# Fitting a nanobody to an OmpA-like domain

This site on a bacterial OmpA-like domain-containing protein poses a mixed chemical problem. Its helical surface carries nonpolar side chains that a binder can bury, while neighboring strands present backbone hydrogen-bonding groups and charged glutamates. A nanobody must accommodate both with its CDR loops.

Target sequence: MQSTAALKNIAKFLNANPEKKYLIVGHTDNVGDFDANIKLSTDRANAIVNVLVNKYSVNAAQLKAYGVGSTSPVANNATDDGTAINRRVEIVEQ

Starting nanobody: QVQLVESGGGLVQAGGSLKVSCAASGRTFSLGTMAWFRQAPGKEREFVSGIWSSGGAFYADSVKGRFTISRDNTKNTVSLQMDSLKPEDTAVYYCAAAERKFVLGGGAGSYDYWGQGTQVTVSS

Predicted starting complex, target first:
Amino acid sequence: MQSTAALKNIAKFLNANPEKKYLIVGHTDNVGDFDANIKLSTDRANAIVNVLVNKYSVNAAQLKAYGVGSTSPVANNATDDGTAINRRVEIVEQ
Amino acid sequence: QVQLVESGGGLVQAGGSLKVSCAASGRTFSLGTMAWFRQAPGKEREFVSGIWSSGGAFYADSVKGRFTISRDNTKNTVSLQMDSLKPEDTAVYYCAAAERKFVLGGGAGSYDYWGQGTQVTVSS
């Protein structure tokens, strides 16, 4: 559920606060192969880093990307609504 | 610890407007995301709108264009202006907050603190 406006807003914040460092953490639902979900969530987090750095000039030193796959659900993976909610990215202050 | 207290709920006619507010107290300086959820009788709690400490706002599709979330980081309050209200907007509205993170998606489990809720009733 990331949008261009959301990423632009986050980039503005990061550029105004260069001392702050953040982890970009990707998550998946539990559908499919576990290790594939680790890679998918990692790739999703890296894609967000690439946009922030390359499009919005955020200093790469402020960011680290990780994927945790399906290991941290926040909704019921047995439902379509719950799986959609679990497919998410969180930006966590170090 | 952070405490969240909602206010501003009430009865309003369909097509009308209402503003709900949430005040955060305690150790509030690191609340990265504040959000509104709602729960109608017999239904699951659902996301309505969120706003990051950076000012970025995001909305559920069902409320886009009708609801506006705003946040005052100095007062640690978040408000939800609800326009063009419909009977299906009737619910208890809950304030939620996540510490030290910007929530870009996900459900209720992403949030660390919750208020007690305020009732919004939209009559037809």

All structures and binding effects here are computed, not measured. Numbering is sequential along each chain, with no antibody scheme. Mutations always belong to the nanobody, and each mutant is compared with the parent sequence, meaning the best design so far.

## F102Y + G105L + G109W

In CDR3, Phe102 rests against target Ile10, Phe13 and Ile91 and shares a backbone hydrogen bond with Ile91. Gly105 grazes target Arg88 and Val89, and Gly109 grazes target Val74. What does enlarging all three do?

Predicted binding is much weaker, and no reliable complex emerges. Crowding or lost glycine flexibility could be responsible.

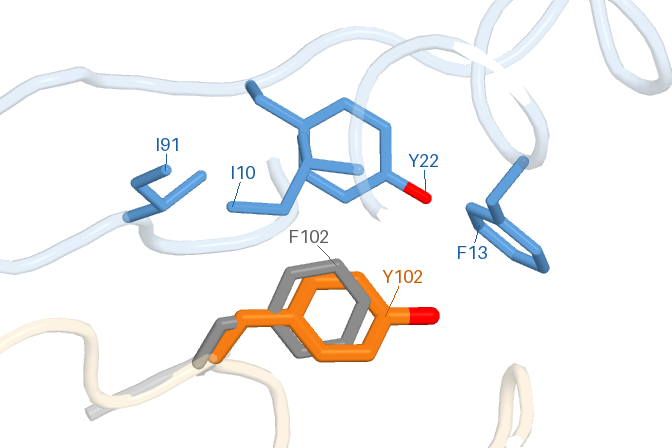
F102Y beside target Ile10, Phe13, Tyr22 and Ile91, with the old side chain gray, the new one orange and target residues blue. In every panel, a dashed line is a polar contact in that particular model; a bond that most other predictions lack is treated as absent in the text.

## F102Y + S110G

Ser110 hydrogen-bonds to target Glu90. What happens when it loses its hydroxyl and Phe102, among nonpolar target residues, gains one?

The mutant is predicted to bind far more weakly, with no dependable placement. Glycine cannot make the side-chain bond, and tyrosine may bury a polar group without a partner.

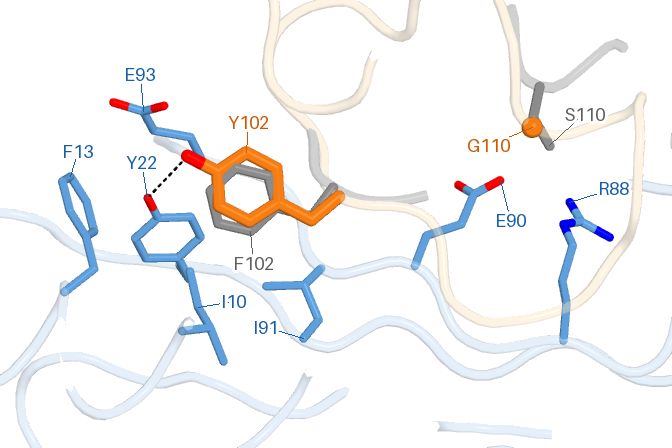
F102Y and S110G with target Ile10, Phe13, Glu90 and Ile91.

## F102Y + G105S + G109D

How does Tyr102 fare when the two lightly contacting glycines become small polar residues?

Again predicted binding is much weaker and the arrangement uncertain. Suspicion falls on the recurring tyrosine, although it never appears alone.

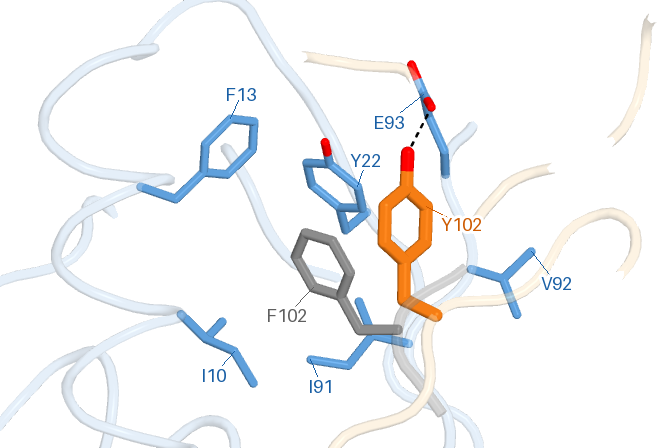
F102Y among target Ile10, Phe13, Tyr22 and Ile91.

## F102L + G105V

What follows if leucine takes over Phe102's nonpolar contacts and valine replaces Gly105 near target Arg88?

Predicted binding is far weaker, and the model cannot place the nanobody reliably. Leucine may fill the space less well, or branched valine may distort the loop.

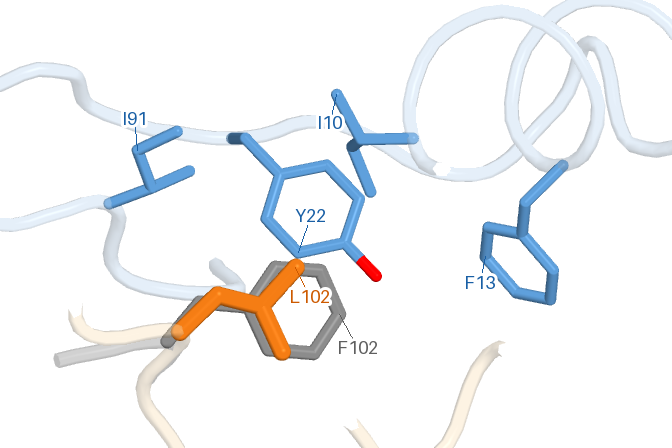
F102L with target Ile10, Phe13, Tyr22 and Ile91.

## L31I + S54F + G56F

Leu31 in CDR1 has no consistent target contact. In CDR2, Ser54 and Gly56 hydrogen-bond to target Asn9, and Ser54 also meets target Phe13. What is the effect of an isoleucine and two aromatic rings?

This mutant is predicted to bind much more tightly and becomes the parent sequence. Phe54 covers target Asn9, Ile10 and Phe13, Phe56 covers target Ala5, Ala6 and Asn9, and Ile31 still lacks steady contact. Phe102 gains target Tyr22, while Leu104 loses target Ile91. Burying more helix surface probably outweighs the lost hydrogen bonds, though no single mutation can be credited.

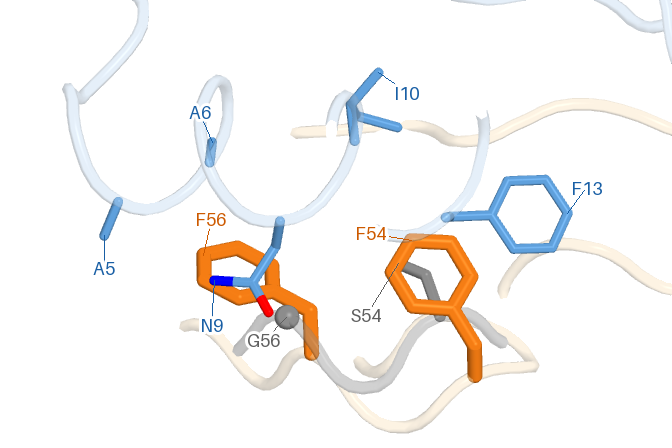
S54F and G56F against target Ala5, Ala6, Asn9, Ile10 and Phe13.

## R100T + F102N + S110G

Arg100 and Phe102 make backbone bonds to target Glu93 and Ile91, and Ser110 bonds to target Glu90. How do smaller residues perform?

Predicted binding is much weaker, with no trustworthy complex. Asparagine is probably a poor substitute for a ring in nonpolar surroundings, and a positive charge and a hydroxyl also disappear near the glutamates.

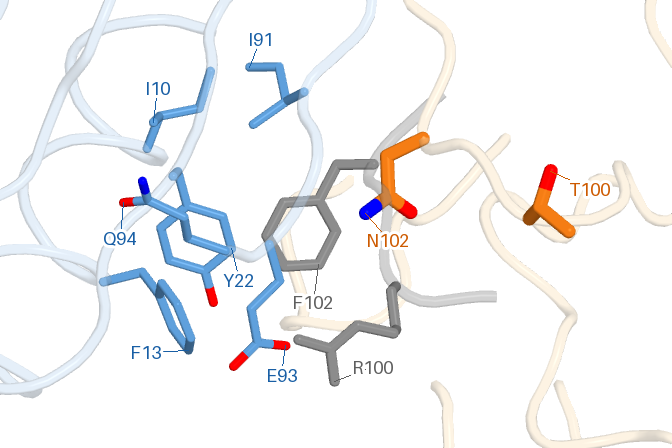
F102N and R100T near target Phe13, Tyr22, Ile91 and Glu93.

## F102Y + L104H + S110K

Leu104 lies against target Gln2. What does histidine there do, alongside Tyr102 and a lysine replacing Ser110's bond to target Glu90?

The mutant is predicted to bind far more weakly, and its position is unresolved. Lysine could in principle pair with the glutamate, but no benefit shows in this combination.

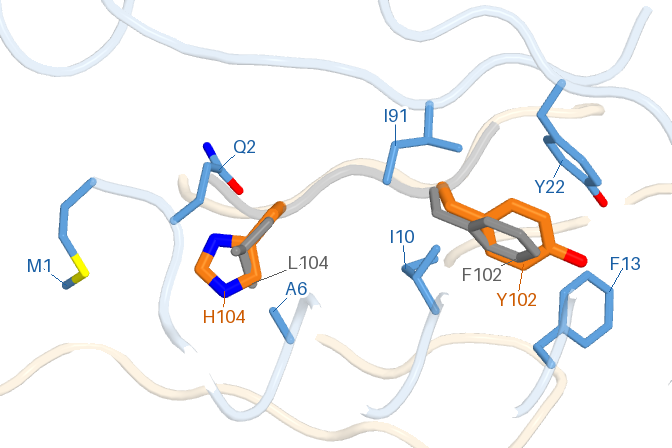
F102Y and L104H overlaid on the parent's pose, near target Gln2, Ile10, Phe13 and Ile91.

## W52I + S110M

Trp52 in CDR2 contacts target Ala6 and Ile10, while Ser110 bonds to target Glu90. What if both become aliphatic?

Predicted binding is much weaker, without a credible docked arrangement, even though Phe102 is retained. Isoleucine probably covers less helix than tryptophan, and methionine cannot replace serine's hydroxyl.

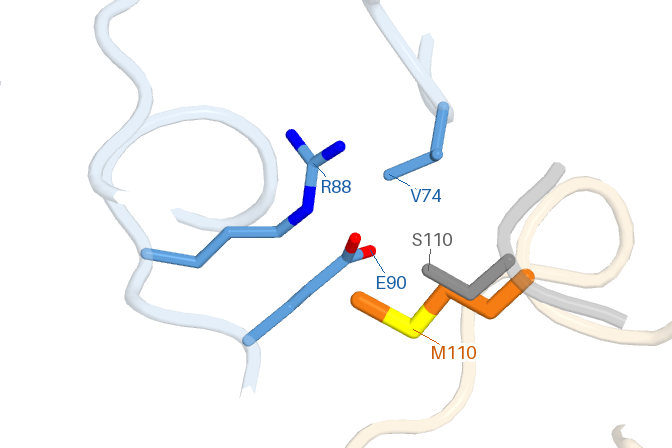
S110M near target Val74, Arg88 and Glu90.

## F56S + G107T

Phe56 spans target Ala5, Ala6 and Asn9, and Gly107 brushes target Val74 and Ile85. How do hydroxyl-bearing replacements compare?

Predicted binding is weaker. Ser56 retains only target Asn9. Thr107 reaches target Arg88 and Leu104 regains target Ile91, but Lys101 loses its salt bridge to target Glu90, Phe102 loses target Ile10, and Gly109 loses a backbone bond to target Val74. Nanobody Glu44 also approaches the like-charged target Asp81. Reduced helix coverage and a shifted CDR3 may both contribute.

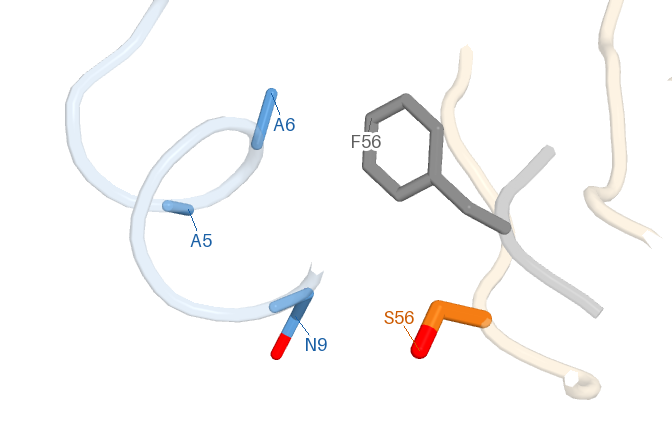
F56S beside target Ala5, Ala6 and Asn9.

## R100K + L104S

Arg100 holds target Glu93 through the backbone, and Leu104 contacts target Gln2. What comes of lysine and serine here?

Predicted binding is stronger, and this mutant is the new parent sequence. Lys100 preserves the backbone bond, while Ser104 only skims target Gln2. Val103 gains contact with target Glu90, and Phe102 loses target Ile10. These contacts do not clearly explain the improvement.

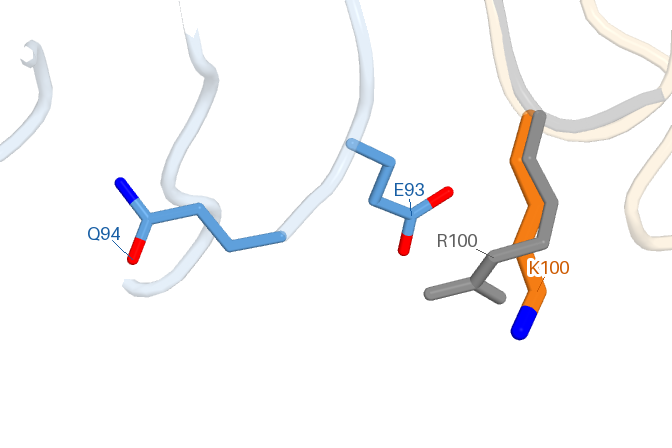
R100K near target Glu93 and Gln94.

## F102I + A108Y + G109V

Phe102 now sits against target Phe13, Tyr22 and Ile91. Ala108 grazes target Val74, to which Gly109 makes a backbone bond. What do isoleucine, tyrosine and valine do in their places?

The mutant is predicted to bind much more weakly and has no reliable pose. Branching close to the backbone at 102 or 109 may disturb the loop's hydrogen bonds.

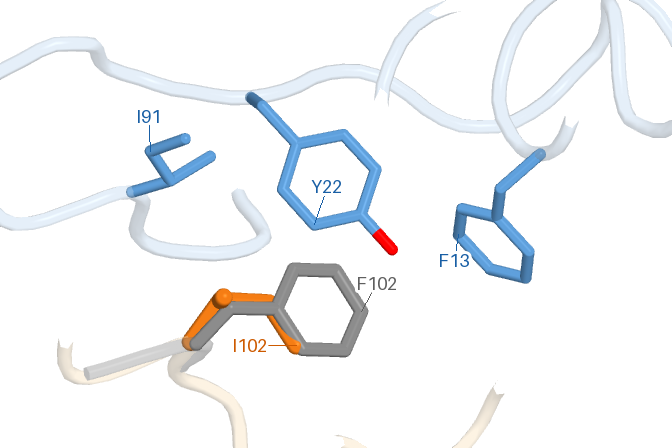
F102I among target Phe13, Tyr22 and Ile91.

## F102Y + G107L + S110G

Gly107 lies lightly against target Val74 and Ile85. What happens when leucine goes there, Phe102 gains a hydroxyl and Ser110 gives up its bond to target Glu90?

Predicted binding is far weaker, with placement uncertain. F102Y + S110G fares similarly in the starting nanobody, so leucine need not be the cause.

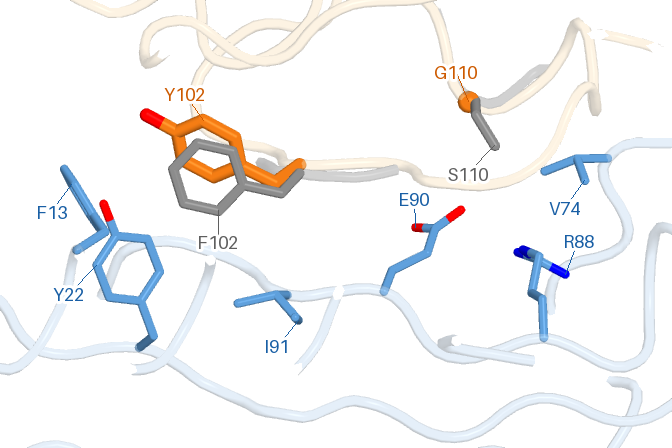
F102Y and S110G overlaid on the parent's pose, with target Phe13, Tyr22, Glu90 and Ile91.

## F54M + F102L + S104T

Phe54 and Phe102 both contact target Phe13, and Ser104 skims target Gln2. How does the interface respond to two nonaromatic hydrophobes and a threonine?

The mutant is predicted to bind more weakly. Met54 keeps only target Phe13. Leu102 keeps the backbone bond and meets target Ile10, Tyr22 and Ile91, but loses Phe13, while Thr104 remains marginal. Trp52 loses target Ile10, and Lys101 its salt bridge. Leucine can evidently fit at 102, but flat rings may cover this surface better.

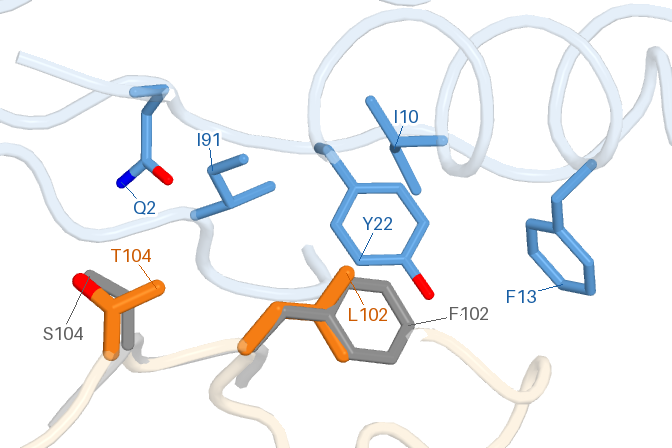
F102L and S104T with target Gln2, Ile10, Phe13, Tyr22 and Ile91.

## F56Y + G107S

Phe56 covers target Ala5, Ala6 and Asn9, and Gly107 brushes target Val74 and Ile85. What does adding a hydroxyl group at each position do?

Predicted binding is much weaker. Tyr56 keeps the same partners, and Ser107 presses on target Val74. However, Gly109's bond to Val74 disappears, as do the contacts of Val103 and Ser110 with target Glu90. These CDR3 losses suggest that the loop needs glycine at 107, although tyrosine is not cleared.

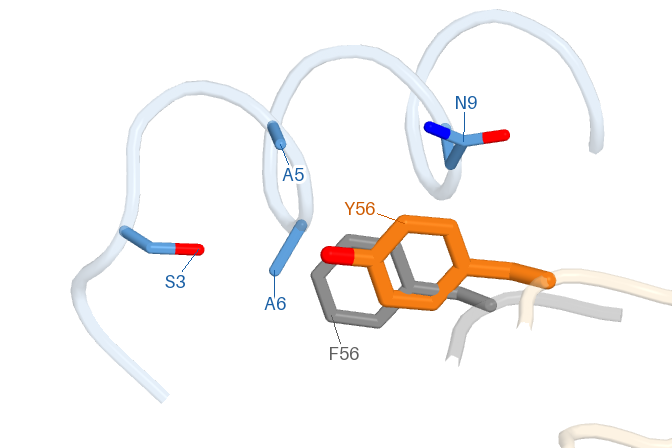
F56Y beside target Ser3, Ala5, Ala6 and Asn9.

## F102Y + V103I

Phe102 contacts target Phe13, Tyr22 and Ile91, and Val103 leans on target Glu90. What is the effect of one extra oxygen and one extra carbon?

The mutant is predicted to bind far more weakly, with no convincing complex. Tyr102 is common to several such results, which suggests its hydroxyl is poorly accommodated, though Ile103 could contribute.

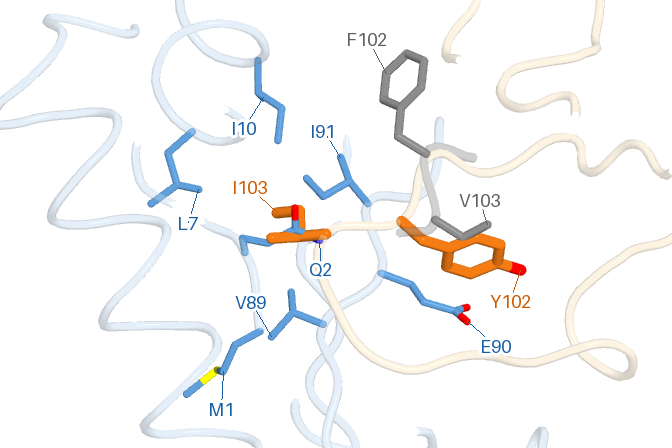
V103I and F102Y overlaid on the parent's pose, near target Ile10, Val89, Glu90 and Ile91.

## F56W + F102V + S110D

What happens when Phe56 on the target helix grows, Phe102 beside target Ile91 shrinks, and Ser110, bonded to target Glu90, turns acidic?

Predicted binding is much weaker, and no pose is dependable. Valine may leave a gap, and aspartate probably repels the glutamate, so tryptophan's own effect is unclear.

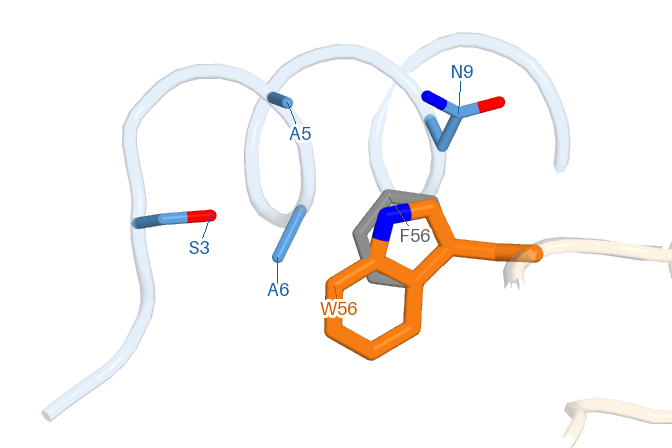
F56W overlaid on the parent's pose, beside target Ser3, Ala5, Ala6 and Asn9.

## F54N + G106R + A108P

Phe54 covers target Asn9, Ile10 and Phe13, while Gly106 and Ala108 graze target Ile85 and Val74, respectively. How do asparagine, arginine and proline compare?

Predicted binding is far weaker. Asn54 hydrogen-bonds to target Asn9 but gives up the nonpolar contacts. Arg106 lies against target Ile85, and Pro108 stays peripheral. Phe102 regains target Ile10, while Ser110 loses its bond to target Glu90. As with Ser54, a polar bond appears to be worth less than a ring here, though the CDR3 mutations may share the blame.

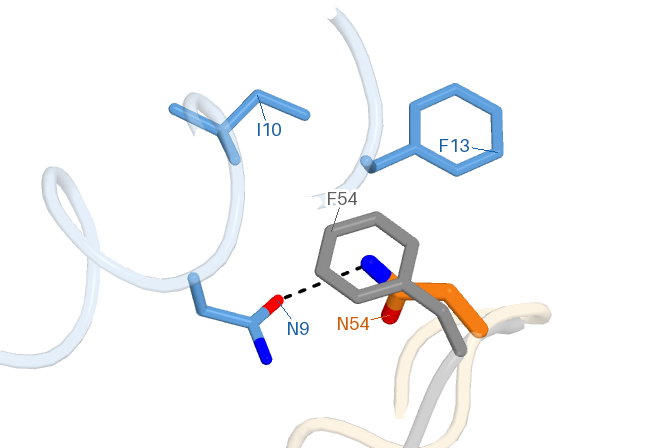
F54N beside target Asn9, Ile10 and Phe13.

## What the target wants from a binder

The best design carries L31I + S54F + G56F + R100K + L104S. It is predicted to bind much more tightly than the starting nanobody, with a confidently modelled interface.

Final nanobody: QVQLVESGGGLVQAGGSLKVSCAASGRTFSIGTMAWFRQAPGKEREFVSGIWSFGFAFYADSVKGRFTISRDNTKNTVSLQMDSLKPEDTAVYYCAAAEKKFVSGGGAGSYDYWGQGTQVTVSS

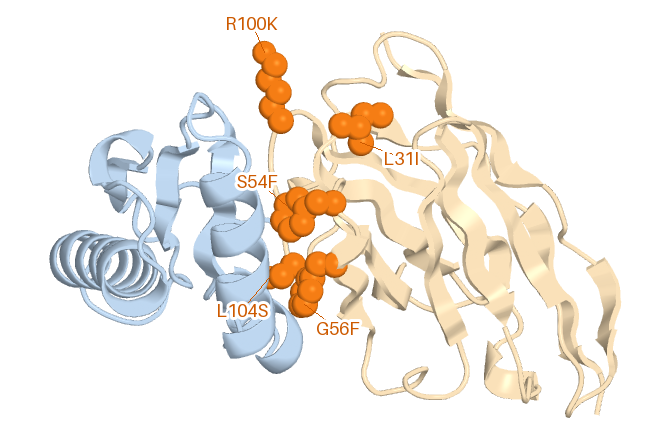
The final complex, with the target pale blue, the nanobody pale orange and side chains that differ from the start as orange spheres.

The predictions favor aromatic coverage of the target helix from Ala5 to Phe13, supplied by nanobody Trp52, Phe54 and Phe56. In CDR3 they favor Phe102 against target Phe13, Tyr22 and Ile91, since every mutant replacing it has weaker predicted binding.

Backbone bonds from Lys100, Phe102 and Gly109 hold target Glu93, Ile91 and Val74, respectively. Target Glu90 is best served by positive Lys101, the hydroxyl of Ser110 and adjacent Val103. Position 104 needs no large hydrophobe.

The predictions argue against small polar residues at 54 and 56, tyrosine at 102, replacing Ser110, and adding side chains to the CDR3 glycines. Because every mutant combines mutations, each of these preferences remains an inference.